The target is FlhC from Chromatiaceae, a transcriptional activator of flagellar genes. The site is mostly helical, with a short strand and some loops, and it mixes leucine- and alanine-rich surfaces with charged side chains.

Target sequence: MRLGSMLHGHARVQLALALIARRTRLSIVHQETDIPRDALRALYREVHGAPAPSGQLPAAGATVITTRSLQLQASLFATAYRRFRQLPAAGEQDPANARQARPIQAVIRAHDALHALLGAENSLDMTRCWTLARDLRNGDAELHHCPTCEIDYLITRNGRFDQDCPLCALYRCAGLSVRALGRRRGTVIRTPGSG

Starting binder, a helical miniprotein of 88 residues: MSLFDVFLAVAKQFNVDPSILFYDDLDDIADLLIEELGKEGAKEAIKALHKARKNIMKQVAKDLETKSEKEIDEMLKELREKNEASKQ

This is the structural model for those sequences.
Amino acid sequence: MRLGSMLHGHARVQLALALIARRTRLSIVHQETDIPRDALRALYREVHGAPAPSGQLPAAGATVITTRSLQLQASLFATAYRRFRQLPAAGEQDPANARQARPIQAVIRAHDALHALLGAENSLDMTRCWTLARDLRNGDAELHHCPTCEIDYLITRNGRFDQDCPLCALYRCAGLSVRALGRRRGTVIRTPGSG
Amino acid sequence: MSLFDVFLAVAKQFNVDPSILFYDDLDDIADLLIEELGKEGAKEAIKALHKARKNIMKQVAKDLETKSEKEIDEMLKELREKNEASKQ
């Protein structure tokens, strides 16, 4: 058996374990590792004690980003993904082989970073992160800059929202709701607490 | 400071139930904010939350883009440990 073949097989299994540990849909694990689906189903059950979920993957980032708050989470993911794509591949110390990290490695790192930053409030699972990263690579999603908020935010082709900044949109929408409801309630409005 | 910590600080400052501040769409809670704080108080709470979200987004992005790989990994490790401790 060739040493290179054994090392490629070990690297594929290690990647599959990393993706399965993060509950990644098995069609994605298959696509990224080229390991047969039957083997991946058995591995998923061994790791989690339950079968992998079934069903279709998200078709595009537009189906991932359903609220402005989720758009903010996606924007943080995309920022981290962009940075981790710029870092060298793990374990690569040879300047002649310096290159961007593989897309899937950057996805895993950015997913983990988002989970650390947001904790229990994070809504972006590994499958959604992978979908956004694919769209970033093929041009169906991109980061735009808001000069008012000084942040980068993610937009998607055919997305649910206009191409405006989600922070500006959330602030504007909340302001409009307060104005509308305040008028309906007339003049009997409790003053803010004395503080 | 996590985003959760910022929401708790805003909730405490404006004496509102913290669970209201973690909804994905804050315009859905505008009537609750007016009921708790009045119209002018609701406007101030929304402004404070917007400023806090903006500042966190800016700081996180700055850290991700300017810190070294090792510094990022250390930062994330600390956040994971903090998140695990808060589950107790």

Structures and binding changes alike are computed, reflecting a model's assessment of each interface rather than any measurement.

Initially, the binder's long helix 4 lies across target Leu72, Leu76 and Leu167, while helix 5 meets target Phe84, Arg109 and Ala116. Each step mutates the working design, meaning the best variant so far. Residues belong to the binder unless labelled as the target's.

The first step changes Glu35 to Asp, Leu37 to Trp and Glu69 to Val. Only Glu69 has steady partners, touching target Leu87 and forming a salt bridge with target Arg109. The combination is predicted to be harmless but no better, so it is not kept. Val69 rests against target Phe84 and Arg109, and in a shifted pose Asp35 pairs with target Arg185, perhaps offsetting the lost bridge.

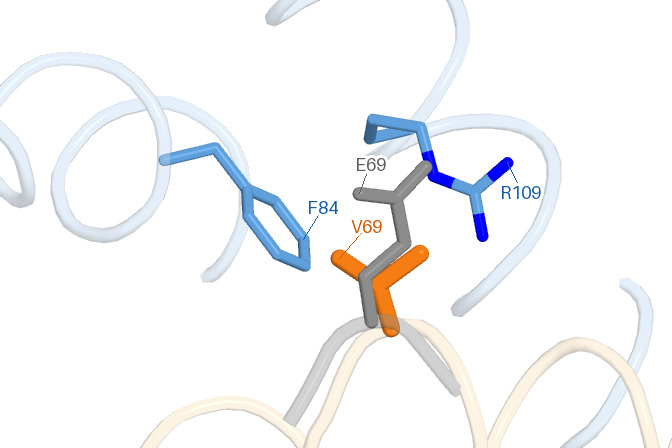
Glu69 to Val beside target Phe84 and Arg109, overlaid in the new pose, with the old side chain gray, the new one orange and target residues blue. Only one of the repeated predictions is pictured each time, with dashes for its possible hydrogen bonds; a bond that most other predictions lack is treated as absent in the text.

Next come Phe4 to Leu, Lys54 to Leu and Met57 to Arg. Phe4 touches target Glu121, Lys54 touches target Cys149, and Met57 sits among target Leu72, Leu76 and Ile151. Computed binding goes down sharply. The binder moves, Leu4 loses contact, and Leu54 meets target Leu167, Leu170 and Tyr171. Arg57 keeps target Leu72 but pairs with target Glu121. A charge probably suits methionine's greasy patch poorly, although the other mutations may contribute.

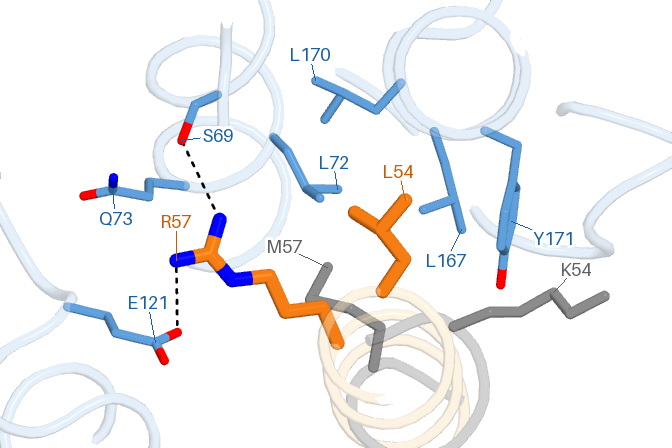
Met57 to Arg and Lys54 to Leu, with target Leu72, Glu121, Leu167, Leu170 and Tyr171.

Step three combines Asp24 to Ile, Met57 to Ser and Lys67 to Asp. Met57 occupies that same patch, while in the loops Asp24 touches target Thr67 and the Lys67 backbone hydrogen-bonds to target Arg83. The modelled interface deteriorates severely, and the binder cannot be placed reliably. Small, polar serine plausibly leaves the patch unfilled, but there are no dependable contacts to confirm this.

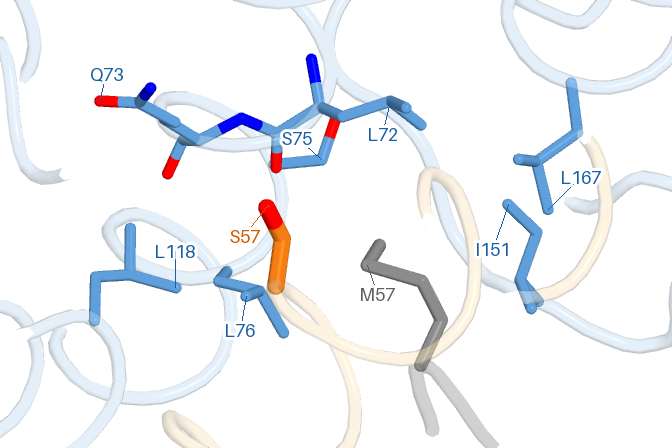
Met57 to Ser, laid onto the earlier pose near target Leu72, Leu76 and Ile151.

Within helix 4, Gly41 to Tyr accompanies Glu65 to Gln. Gly41 has no steady target partner; Glu65 touches target Thr79 and bridges to target Arg82, close to the like-charged target Asp152. The pair is predicted to be very harmful. Gln65 hydrogen-bonds with target Arg83 and Asp152, but the binder shifts, taking Ile46 off target Ala174 and His50 off target Leu167. Either the lost salt bridge or internal crowding by Tyr41 could be responsible.

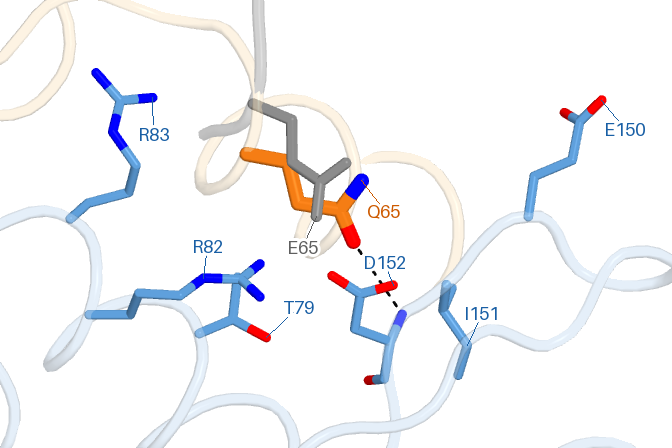
Glu65 to Gln, overlaid in the new pose with target Thr79, Arg82, Arg83 and Asp152.

Step five tries Phe4 to Tyr, beside target Glu121, and Ile34 to Val, which replaces a residue grazing target Val178. Computed binding holds about level, and neither is retained. Val34 settles against that valine while Tyr4 finds no steady partner, apparently an even trade.

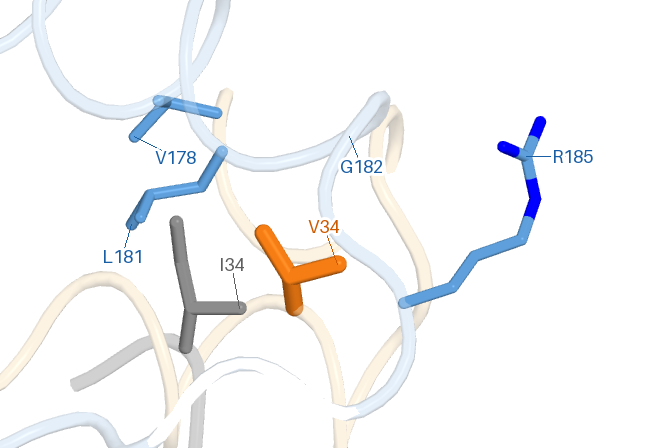
Ile34 to Val near target Val178, Leu181 and Arg185.

Asp25 to Ala and Asn83 to Ile follow. Asp25 lies in a loop without lasting target contact, whereas Asn83, in helix 5, hydrogen-bonds to the backbone of target Ala116. This variant underperforms in silico. The pose changes and Ile83 only brushes target Leu117. Isoleucine's side chain cannot hydrogen-bond, which may explain the decline.

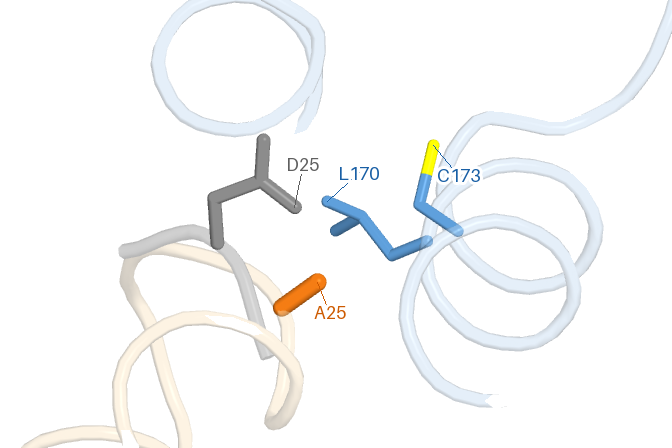
Asp25 to Ala, overlaid in the new pose with target Leu170 and Cys173.

Step seven makes Leu37 to Asp, Leu64 to Gln and Glu69 to Tyr. Leu37 is off the interface, Glu69 pairs with target Arg109, and Leu64 covers target Ala80 while its backbone bonds to target Arg83. Computed binding drops steeply, leaving no trustworthy pose. A polar group at the hydrophobic position 64 is one suspect, though Asp37 or Tyr69 could also matter.

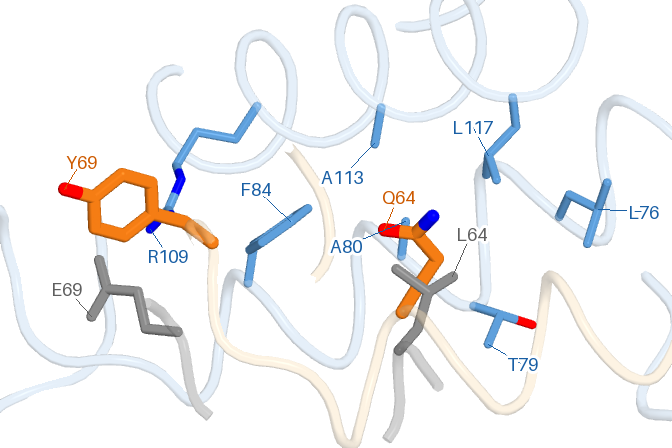
Glu69 to Tyr and Leu64 to Gln, laid onto the earlier pose near target Ala80, Phe84 and Arg109.

Leu37 to Ala is then paired with Ala61 to Met, at a helix 4 position that just reaches target Thr79. The modelled interface is about as good as before, so the working design stands. Met61 spreads over target Ser75, Leu76, Thr79, Ile151 and Asp152, but Met57 loses target Ile151. The methionines may be competing for the same surface.

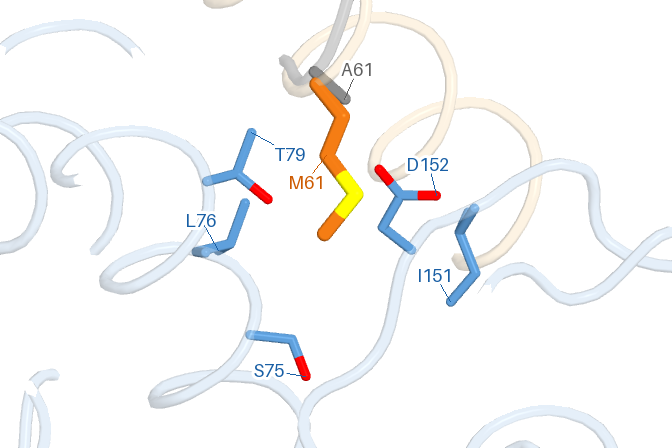
Ala61 to Met among target Ser75, Leu76, Thr79, Ile151 and Asp152.

In step nine, Lys39 to Arg alters a residue with no steady target contact, and Leu64 to Asn alters the one covering target Ala80. The variant badly underperforms in silico, and its placement is uncertain. Since lysine to arginine is conservative, suspicion again falls on making position 64 polar.

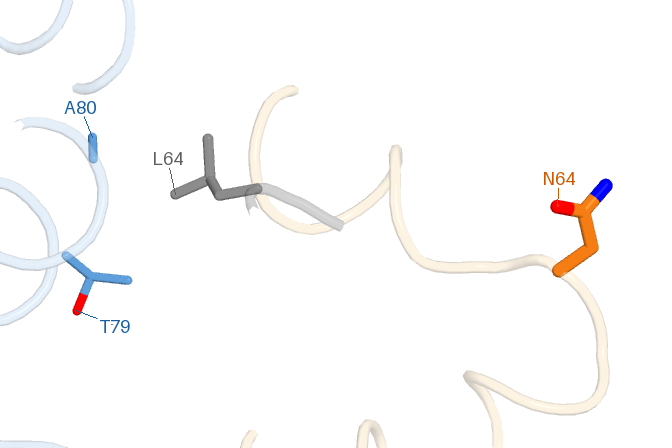
Leu64 to Asn, laid onto the earlier pose beside target Thr79 and Ala80.

Asp31 to Ser, in helix 3, and Gly38 to Leu, in the following loop, both replace residues without regular target partners. Together they are predicted to be harmful. Ser31 reaches target Ile189, but the binder shifts and Leu3 leaves target Leu118. The contacts offer no clear explanation; the loop may need glycine's flexibility.

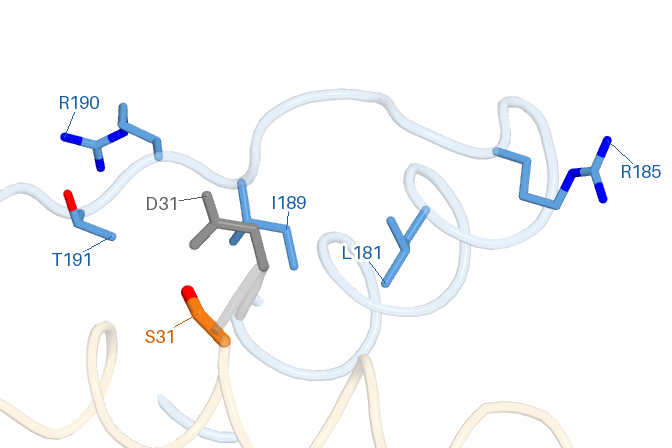
Asp31 to Ser near target Arg185, Ile189 and Thr191.

Step eleven introduces Leu37 to Pro, off the interface in helix 3, and Ile72 to Val, against target Phe84. The modelled interface deteriorates. Val72 still touches that ring, but the pose moves and Asn83 loses its hydrogen bond. Tryptophan and alanine were tolerated at position 37, so proline may be distorting the helix, although the shorter valine could also contribute.

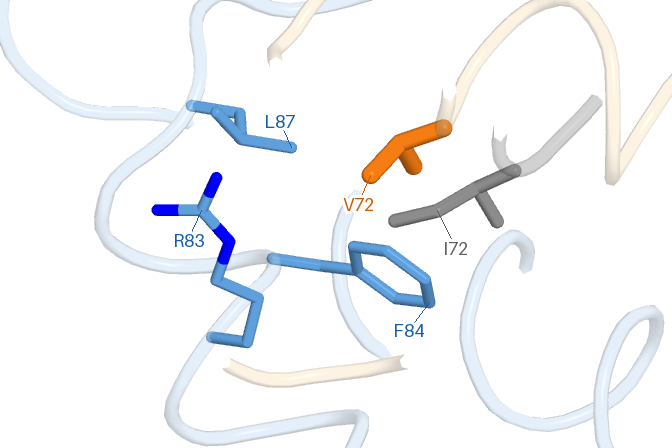
Ile72 to Val beside target Arg83, Phe84 and Leu87.

Phe4 to Tyr now returns with Leu26 to Tyr and Arg53 to Ile. Beforehand, Phe4 touches target Glu121, Leu26 has no steady partner, and Arg53 lies on target Leu72 and Leu167. Computed binding goes up, and all three enter the working design. Tyr4 makes a backbone hydrogen bond with target Leu118 and lies along target Gly119 and Ala120. Tyr26 reaches from helix 3 to target Arg68, Ala169, Leu170 and Cys173, while Ile53 keeps both leucine contacts without carrying a charge. Added aromatic packing and a better hydrophobic match are plausible reasons, but no mutation is isolated, and Tyr4 brought no net gain in its earlier pairing.

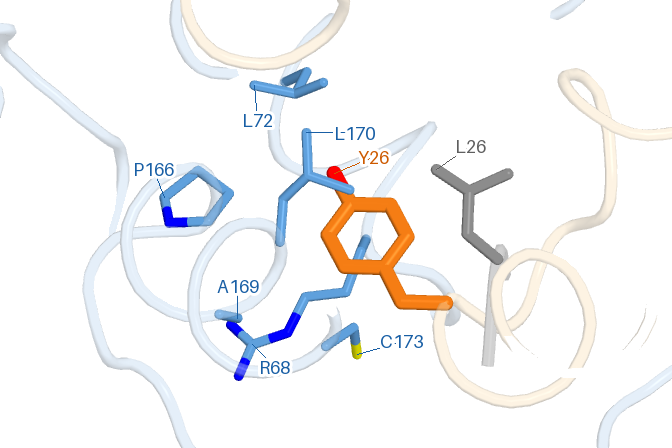
Leu26 to Tyr with target Arg68, Ala169, Leu170 and Cys173.

Step thirteen changes Tyr4 to Asn and Ile46 to Tyr. Tyr4 holds the contacts just described, and Ile46 rests on target Leu170, Cys173 and Ala174. The result underperforms the new working design in silico and is dropped. Asn4 bonds to the backbone of target Leu118 but now lies against target Glu121 and Asn122, while Tyr46 keeps isoleucine's partners. Lost ring packing at position 4 or excess bulk at 46 could be the cause.

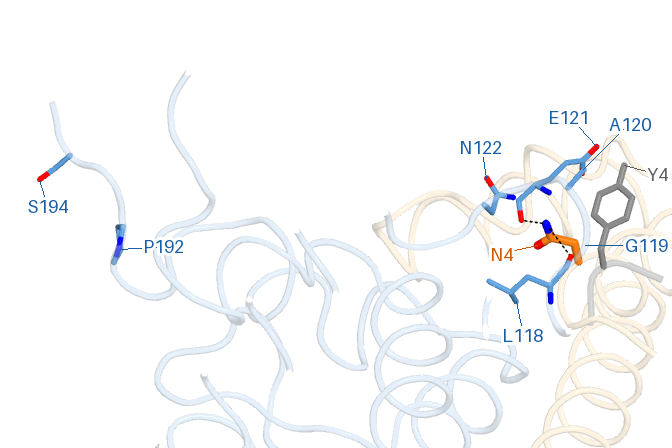
Tyr4 to Asn along target Leu118 through Asn122.

Asp28 to Tyr and Ile56 to Phe come next. Asp28 bridges to target Arg179 and bonds to the backbone of target Gly186; Ile56, in helix 4, makes no consistent target contact. The modelled interface improves, and both are carried forward. Tyr28 trades those polar links for packing against target Arg184, and Phe56 reaches target Leu76 and Leu117. The larger ring probably extends the hydrophobic face beside Met57 and Val60, though either mutation could supply the gain.

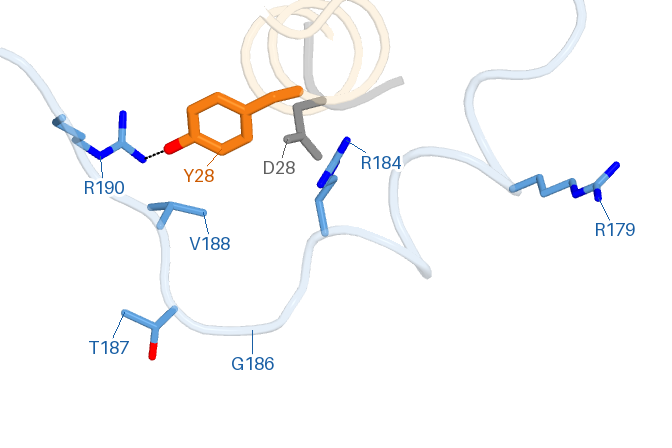
Asp28 to Tyr near target Arg179, Arg184 and Gly186.

Step fifteen tests Ala30 to Pro and Leu49 to Phe. Ala30 skims target Cys173, and Leu49 touches target Leu170. Computed binding is essentially unchanged, so neither is adopted. Pro30 meets target Cys173 and Ala174, while Phe49 keeps leucine's partner, suggesting that its extra bulk finds little new surface.

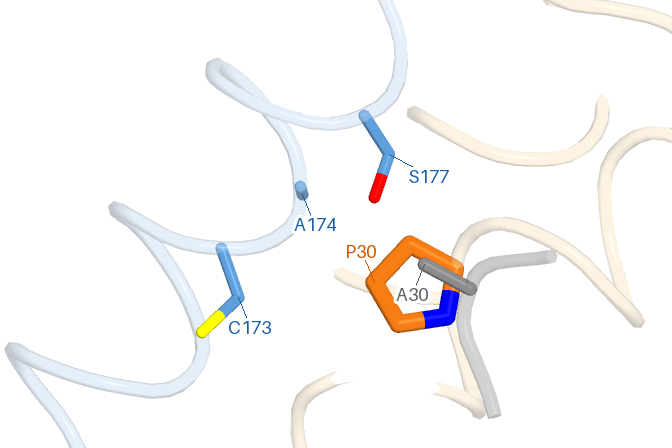
Ala30 to Pro beside target Cys173, Ala174 and Ser177.

The best design overall comes from step fourteen and far outperforms the start in silico, with a confidently modelled interface. It carries Phe4 to Tyr, Leu26 to Tyr, Asp28 to Tyr, Arg53 to Ile and Ile56 to Phe.

Its sequence: MSLYDVFLAVAKQFNVDPSILFYDDYDYIADLLIEELGKEGAKEAIKALHKAIKNFMKQVAKDLETKSEKEIDEMLKELREKNEASKQ

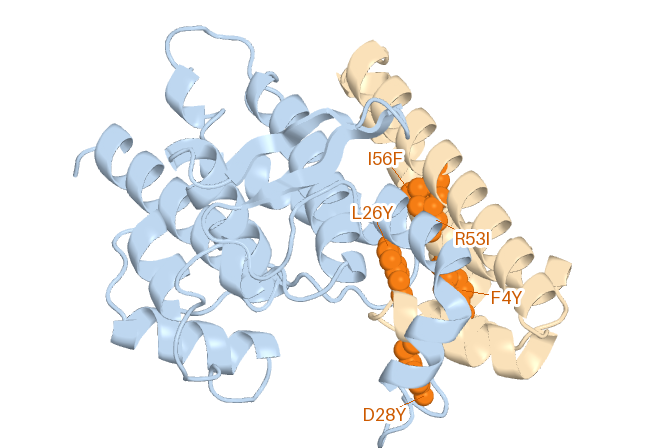
The final complex, with the target pale blue, the binder pale orange and side chains that differ from the start as orange spheres.

Against this target, the predictions favor a continuous hydrophobic face on helix 4: Ile53, Phe56, Met57, Val60 and Leu64 over target Leu72, Leu76, Ala80, Leu117 and Leu167, with Ile46 and Leu49 on target Leu170. Around it, they favor aromatic side chains at positions 4, 26 and 28, each supported only in combination. Helix 5 contributes Ile72 against target Phe84, Asn83 as a hydrogen-bond partner for target Ala116, and acidic residues facing target Arg109, of which Glu69 appears replaceable. The models argue most strongly against polar or charged side chains at 57 and 64. They also suggest caution in replacing Gly38, Gly41, Glu65 or Asn83, or in putting proline at 37, and they show little reward for adding bulk at 49 or 61.